Researcher: The target is a histidine phosphatase from Saccharopolyspora: MVRAQRRLVLIRHAKSAWPEGTDDFHRPLADRGLADAPRVGKWLRKNLPGIEVVLCSPARRTRETWQLAGAEVPASPTVQFDERIYQGSADDLLSAIRGLPSTSLTAVLVGHNPGLEELLSLLTGEPAELKTGSIAVLATSAAWSAAGKQWANVDTFARPRD

The starting binder is a nanobody, numbered sequentially rather than by an antibody scheme: EVQLVESGGGLVQPGGSLRLSCAASGFSINSPGPIGWVRRAPGKGEELVAYIFTRIGATDYADSVKGRFTISADISKNTAYLQMNSLRVEDTAVYYCAKSLNLGNLGADHWGQGTLVTVSS

The predicted pose of the binder on its target:
Amino acid sequence: MVRAQRRLVLIRHAKSAWPEGTDDFHRPLADRGLADAPRVGKWLRKNLPGIEVVLCSPARRTRETWQLAGAEVPASPTVQFDERIYQGSADDLLSAIRGLPSTSLTAVLVGHNPGLEELLSLLTGEPAELKTGSIAVLATSAAWSAAGKQWANVDTFARPRD
Amino acid sequence: EVQLVESGGGLVQPGGSLRLSCAASGFSINSPGPIGWVRRAPGKGEELVAYIFTRIGATDYADSVKGRFTISADISKNTAYLQMNSLRVEDTAVYYCAKSLNLGNLGADHWGQGTLVTVSS
């Protein structure tokens, strides 16, 4: 018996800068992050061609990460900016995930630590580390609305930098 | 019934000020996603003017209006505001309030009907 499998793709924003006079929300990507973000997109194009929805933190560094990565992805996923992801706890991120359309099978969440690492650990039951520009692909047969403790397994980790 | 109703447009001389209001009904402006303003000048495409993420207080503006316009929200009145100072002729446009702006392609879940701002001597 083959069951539909959902993929949740967690992406920590690419390396950011902090120019003088810039508050946290408006921090841009650093030069390294500008170079790395398209590589994240190329990895997604090769490995996950069916991305349907993106939940993105509205911070500049997460928006820029997806703007550059998403330009490499041939599908045109629906992009939703959800401020619960900005400085959000694992519970805030779960609330965003549980609202994903039931018909969507592959979703991306672009966010920040520590919330992303806390979420990843909660969803898999294992300690987690996500550096800037890292991708964690989680797989589950459960519904988005059921997202919670030990809901998924890690399918792939990647940090496309080369 | 989800509605966004703009008010406060009108005729003003260059250098003048106007305050636009966007009253929401049928949903909370504090729900996830931004609320903001898009304008369309005669014969031109749409331009994202300003938006606010009310839950965190974060704002952003088009370069053309930075320092002159201020977006704000009053959650208790379920209303967003755009204070427009030092108005210029090029600010002449129909201003639309929008909720859950896509920011990339200017799509949104809800739109107002627009309010006309004319800056002319």

Where do they meet?

Modeller: Every structure and binding change here is computed, not measured. The binder's CDR1 rests Pro32 on target Arg84, and its Gly33 backbone hydrogen-bonds to target Glu83. In CDR2, Phe53, Arg55, Ile56 and Ala58 together cover target Phe25, Pro58, Phe81, Glu83 and Tyr86. The backbone of binder Thr59 bonds to target His26, and binder Asp60 forms a salt bridge with target Arg63. CDR3 sets Leu103 against Phe81, on a target strand.

Researcher: With that as the baseline, is binding lower or higher after the replacements P32F and L101W?

Modeller: Lower, by prediction. Binder Phe32 reaches target Glu83 as well as Arg84, but Trp101 finds no lasting partner where leucine grazed target Phe81. Binder Arg55 also leaves Glu83. Neither replacement is kept.

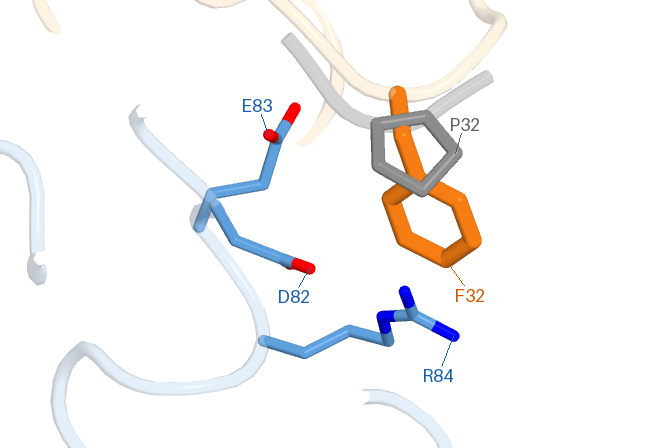
P32F beside target Asp82, Glu83 and Arg84, with the old side chain gray, the new one orange and target residues blue. Throughout, dashed lines are the polar contacts of just the one model drawn; the text follows the consensus of the predictions, so the two can differ.

Researcher: Do G33R and I56H make the binder less effective?

Modeller: Yes, far less, with no reliable pose predicted. Binder Gly33 bonded to target Glu83, and Ile56 lay against target Phe25, Glu83 and Tyr86. Arginine may crowd that backbone bond, or polar histidine may suit the aromatic patch poorly.

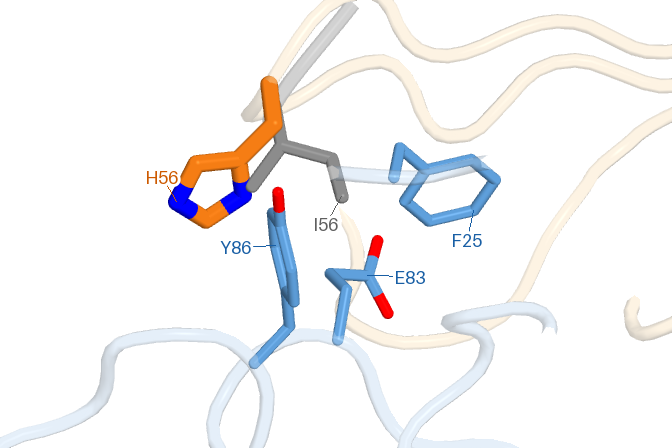
I56H laid onto the earlier pose, with target Phe25, Glu83 and Tyr86.

Researcher: Any binding benefit from P32F with G104L?

Modeller: Yes, a large predicted benefit, and this becomes the baseline. Binder Phe32 spans target Glu83 and Arg84, while Leu104 covers target Phe81, where glycine had no stable contact. Binder Leu101 now meets target Gln80 and forms a backbone-to-backbone hydrogen bond with Phe81. Binder Phe53 loses target Phe25 and binder Leu103 loses Phe81, but seating CDR3 along the strand may help outweigh that.

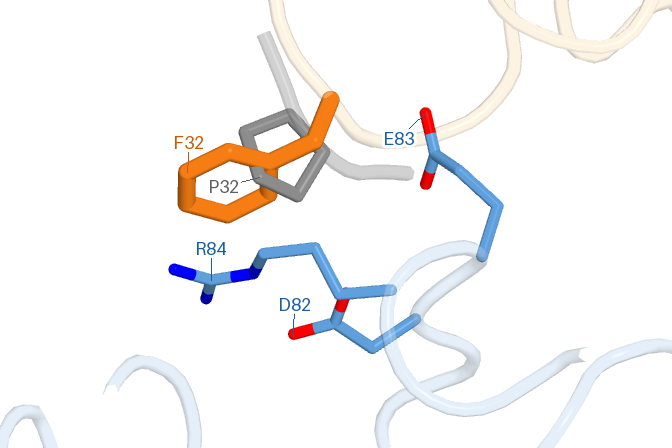
P32F with target Asp82, Glu83 and Arg84.

Researcher: Is binding lower or higher after T59Q and L104M?

Modeller: Predicted binding is lower. Binder Gln59 keeps the backbone bond to target His26, Met104 touches target Arg63 as well as Phe81, and binder Asn105 bonds to the backbone of target Val79. These contacts don't explain the decline.

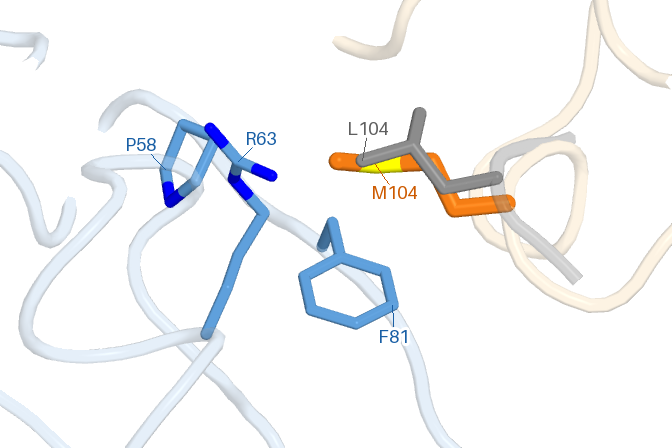
L104M with target Pro58, Arg63 and Phe81.

Researcher: Do F53H and A58S weaken binding?

Modeller: Yes, greatly, and the prediction settles on no dependable pose. Binder Phe53 lay on target Pro58, Phe81 and Glu83, and Ala58 on target Phe25. Both replacements add polarity against largely nonpolar surfaces, a plausible cause, though their effects can't be separated.

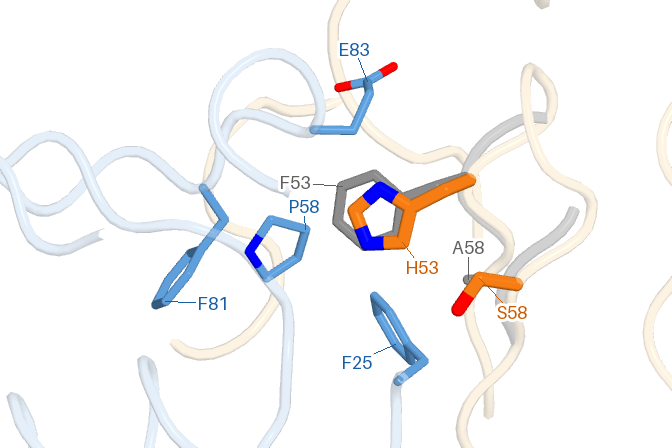
F53H and A58S laid onto the earlier pose, with target Phe25, Pro58, Phe81 and Glu83.

Researcher: Any benefit from F53W?

Modeller: No predicted benefit, no harm. Binder Trp53 keeps target Pro58 and Glu83, reaches Phe25, and trades packing against Phe81 for a hydrogen bond to its backbone. A larger aromatic ring seems to fit, but the baseline keeps phenylalanine.

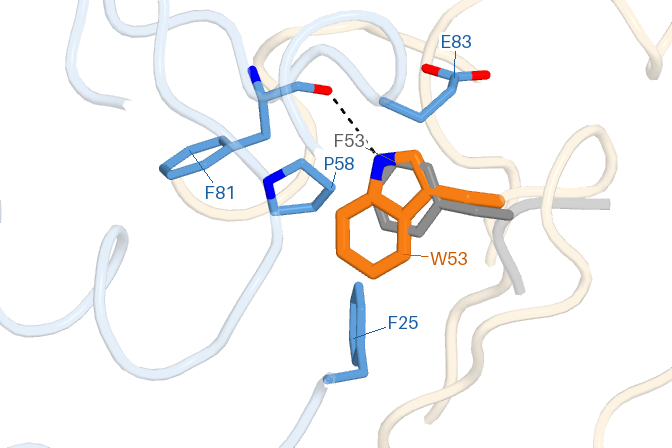
F53W with target Phe25, Pro58, Phe81 and Glu83.

Researcher: Does binding fall or rise after S31R?

Modeller: It is predicted to fall. Like serine, binder Arg31 only grazes target Glu83, forming no salt bridge despite the opposite charge. Binder Phe53 regains target Phe25, so the contacts leave the loss unexplained.

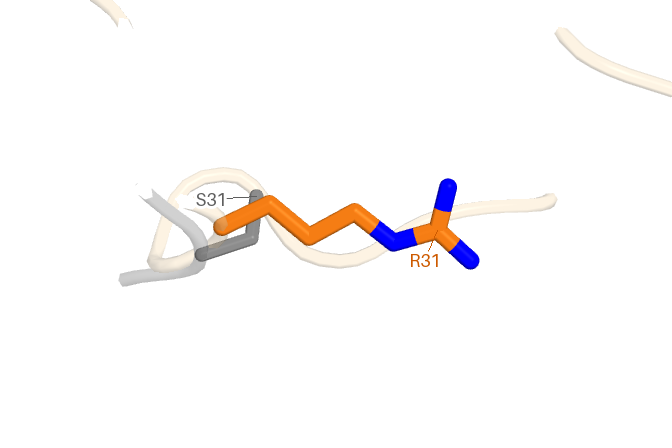
S31R, with no target residue close enough to draw.

Researcher: Do F32P and L104F render the binder less effective?

Modeller: Yes, far less, as modelled. Restoring binder Pro32 keeps target Arg84 but gives up Glu83, which forms a salt bridge with binder Arg55. Binder Phe104 touches target Arg63 besides Phe81. The missing ring at 32, the extra bulk at 104, or both could be responsible.

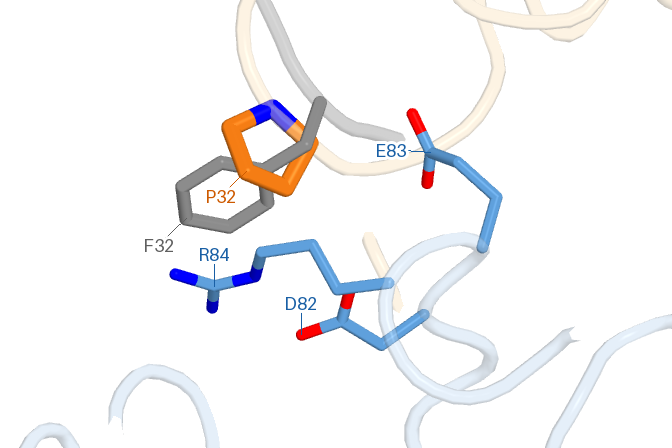
F32P with target Asp82, Glu83 and Arg84.

Researcher: Any benefit from N102W and L104W?

Modeller: None; they are a large predicted liability. Binder Trp102, like asparagine, only skims the strand. Trp104 spreads beyond target Phe81 to Trp66, Gln67 and Val79, and binder Tyr51, Phe53 and Leu103 gain contacts. Yet binder Leu101 loses target Gln80 and the Phe81 backbone bond, suggesting that strand pairing matters more than added surface.

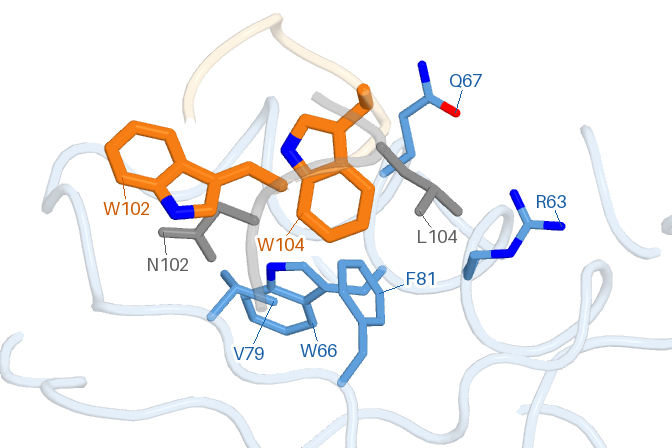
L104W and N102W, the old binder laid onto the new pose, with target Arg63, Trp66, Gln67, Val79 and Phe81.

Researcher: Is binding lower or higher after F53W with L101I?

Modeller: Lower, in the prediction. Binder Trp53 keeps phenylalanine's partners, but Ile101 loses the backbone bond and merely brushes target Gln80, Phe81 and Asp82. Since F53W alone is neutral, isoleucine is the likelier cause, perhaps because it branches so near the backbone.

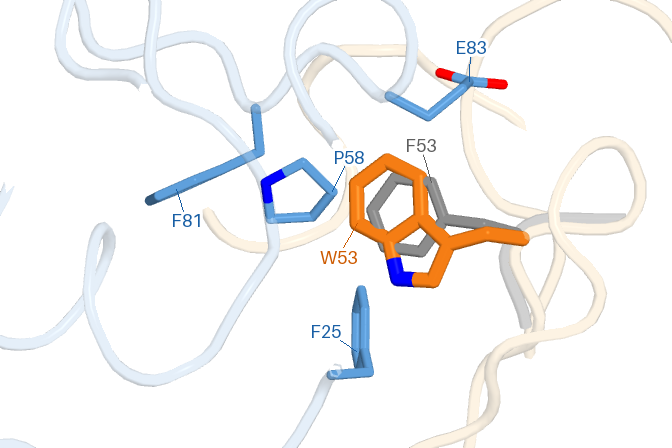
F53W with target Phe25, Pro58, Phe81 and Glu83.

Researcher: Do F53V and I56H impair binding?

Modeller: Yes, severely; no trustworthy pose is predicted. Valine removes the binder's ring from target Pro58, Phe81 and Glu83, while histidine replaces a hydrophobic contact with target Phe25 and Tyr86. Both rounds containing I56H fare badly, though neither isolates it.

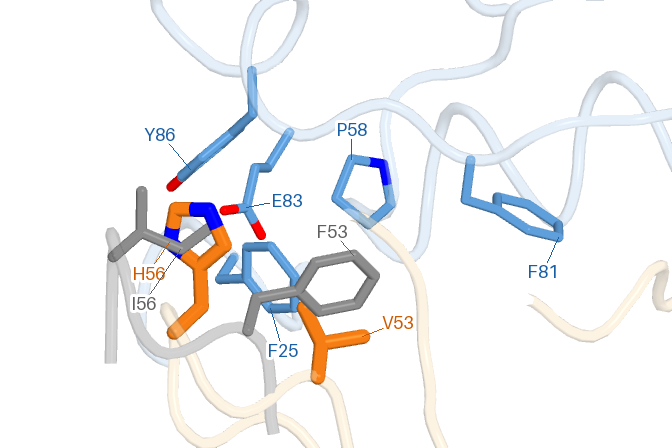
I56H and F53V with target Phe25, Pro58, Phe81, Glu83 and Tyr86.

Researcher: Any benefit from L104D?

Modeller: None. It carries a heavy predicted cost. Binder Asp104 still meets target Phe81, but a carboxylate is probably a poor partner for that ring. Binder Leu101 loses target Gln80 and its backbone bond. New contacts from binder Asn102 to target Val79, and binder Leu103 to Phe81, don't compensate.

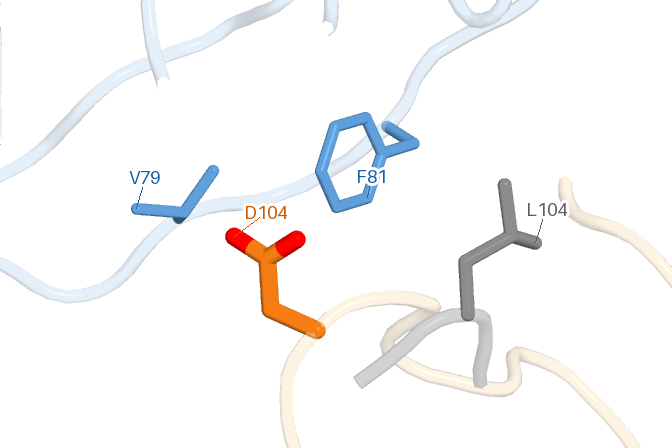
L104D, the old binder laid onto the new pose, with target Val79 and Phe81.

Researcher: Is binding lower or higher after L101D?

Modeller: It is expected to be lower. Binder Asp101 retains target Gln80 and the Phe81 backbone bond, and binder Asn105 joins in against Phe81. No lost contact explains this; partly burying a charge may be the cost.

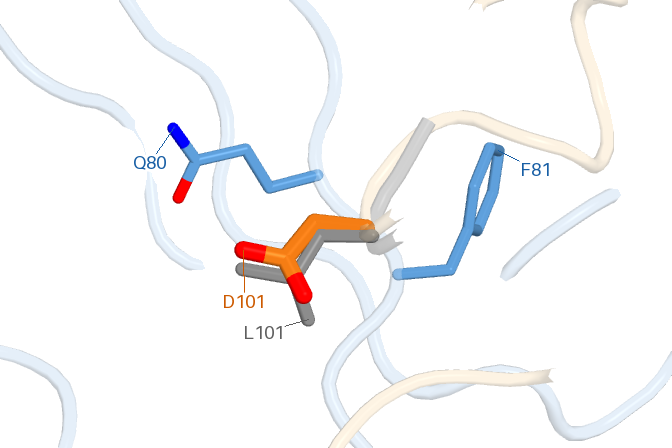
L101D with target Gln80 and Phe81.

Researcher: Does L101W make the binder less effective?

Modeller: No, it is predicted to be more effective, and becomes the baseline. Binder Trp101 keeps the backbone bond and extends leucine's packing from target Gln80 across Phe81 and Asp82. Binder Asn105 also meets Phe81. This design differs from the first round's only by Leu104, which apparently positions the loop so tryptophan can engage.

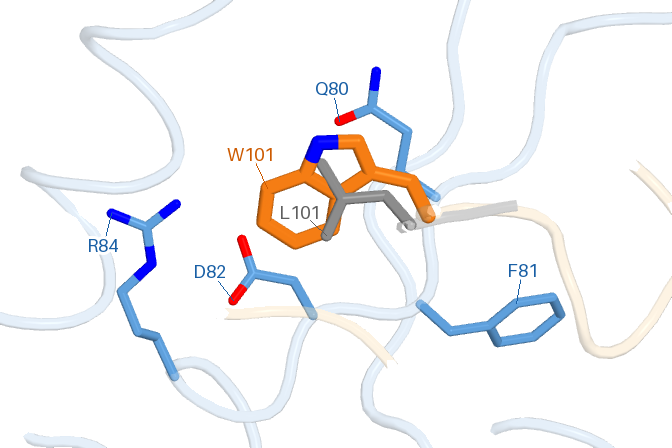
L101W with target Gln80, Phe81, Asp82 and Arg84.

Researcher: Any benefit from P34A and L104N?

Modeller: None; predicted binding drops sharply. Binder Ala34 loses proline's faint touch on target Phe81. Binder Asn104 stays on that ring, but Asn105 leaves it. Polarity at 104 may hurt, as with aspartate, though removing proline could also loosen CDR1.

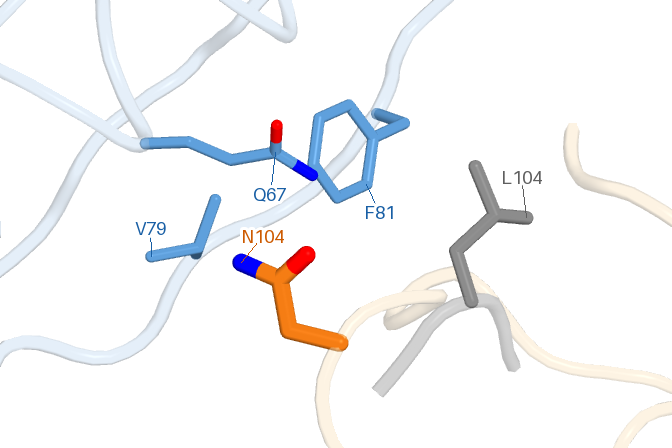
L104N, the old binder laid onto the new pose, with target Gln67, Val79 and Phe81.

Researcher: Is binding lower or higher after Y51R and N102G?

Modeller: Far lower, with no convincing pose predicted. Binder Tyr51 only grazed target Arg63, and binder Asn102 only grazed target Val79 and Phe81, so contacts explain little. Arginine might repel Arg63, or glycine might make CDR3 too flexible.

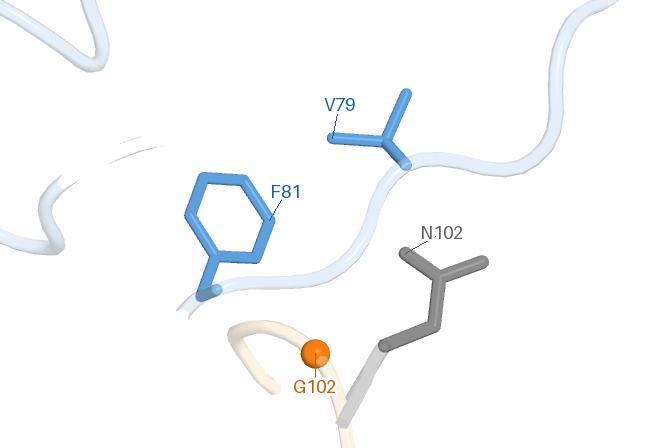
N102G with target Val79 and Phe81.

Researcher: Which design is best overall?

Modeller: The one carrying P32F, L101W and G104L, with a confidently modelled interface and far better predicted binding than the start: EVQLVESGGGLVQPGGSLRLSCAASGFSINSFGPIGWVRRAPGKGEELVAYIFTRIGATDYADSVKGRFTISADISKNTAYLQMNSLRVEDTAVYYCAKSWNLLNLGADHWGQGTLVTVSS

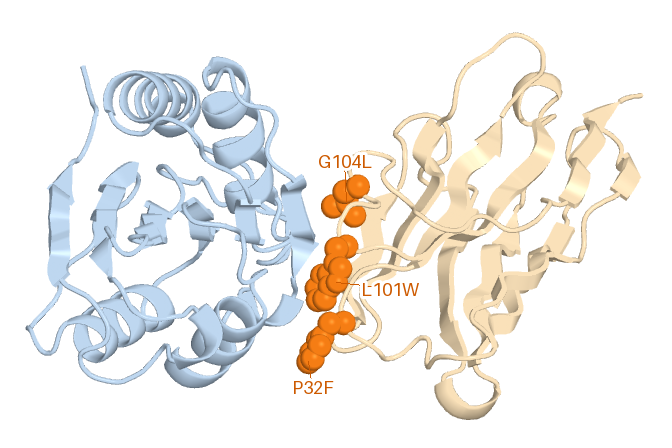
The final complex, target pale blue and binder pale orange, with side chains that differ from the start as orange spheres.

Researcher: What does this target want from a binder?

Modeller: The predictions favor a CDR3 paired backbone to backbone with target Phe81, with binder Trp101 lying along the strand and a medium-sized hydrophobic residue, Leu104, on the ring. In CDR2 they favor phenylalanine or tryptophan at 53 over target Pro58 and Glu83, and nonpolar Ile56 and Ala58 against target Phe25. Binder Phe32 covers target Glu83 and Arg84, though its contribution is never isolated. The best design also keeps the backbone bonds from binder Gly33 and Thr59, and the Asp60 salt bridge.

They disfavor aspartate at binder 101 or 104, arginine at 31, and probably isoleucine at 101. Paired replacements argue more tentatively against methionine, asparagine or aromatics at 104, small or polar residues at 53, histidine at 56, and bulk at 33. Extra contacts alone don't ensure better predicted binding, especially when the strand pairing is lost.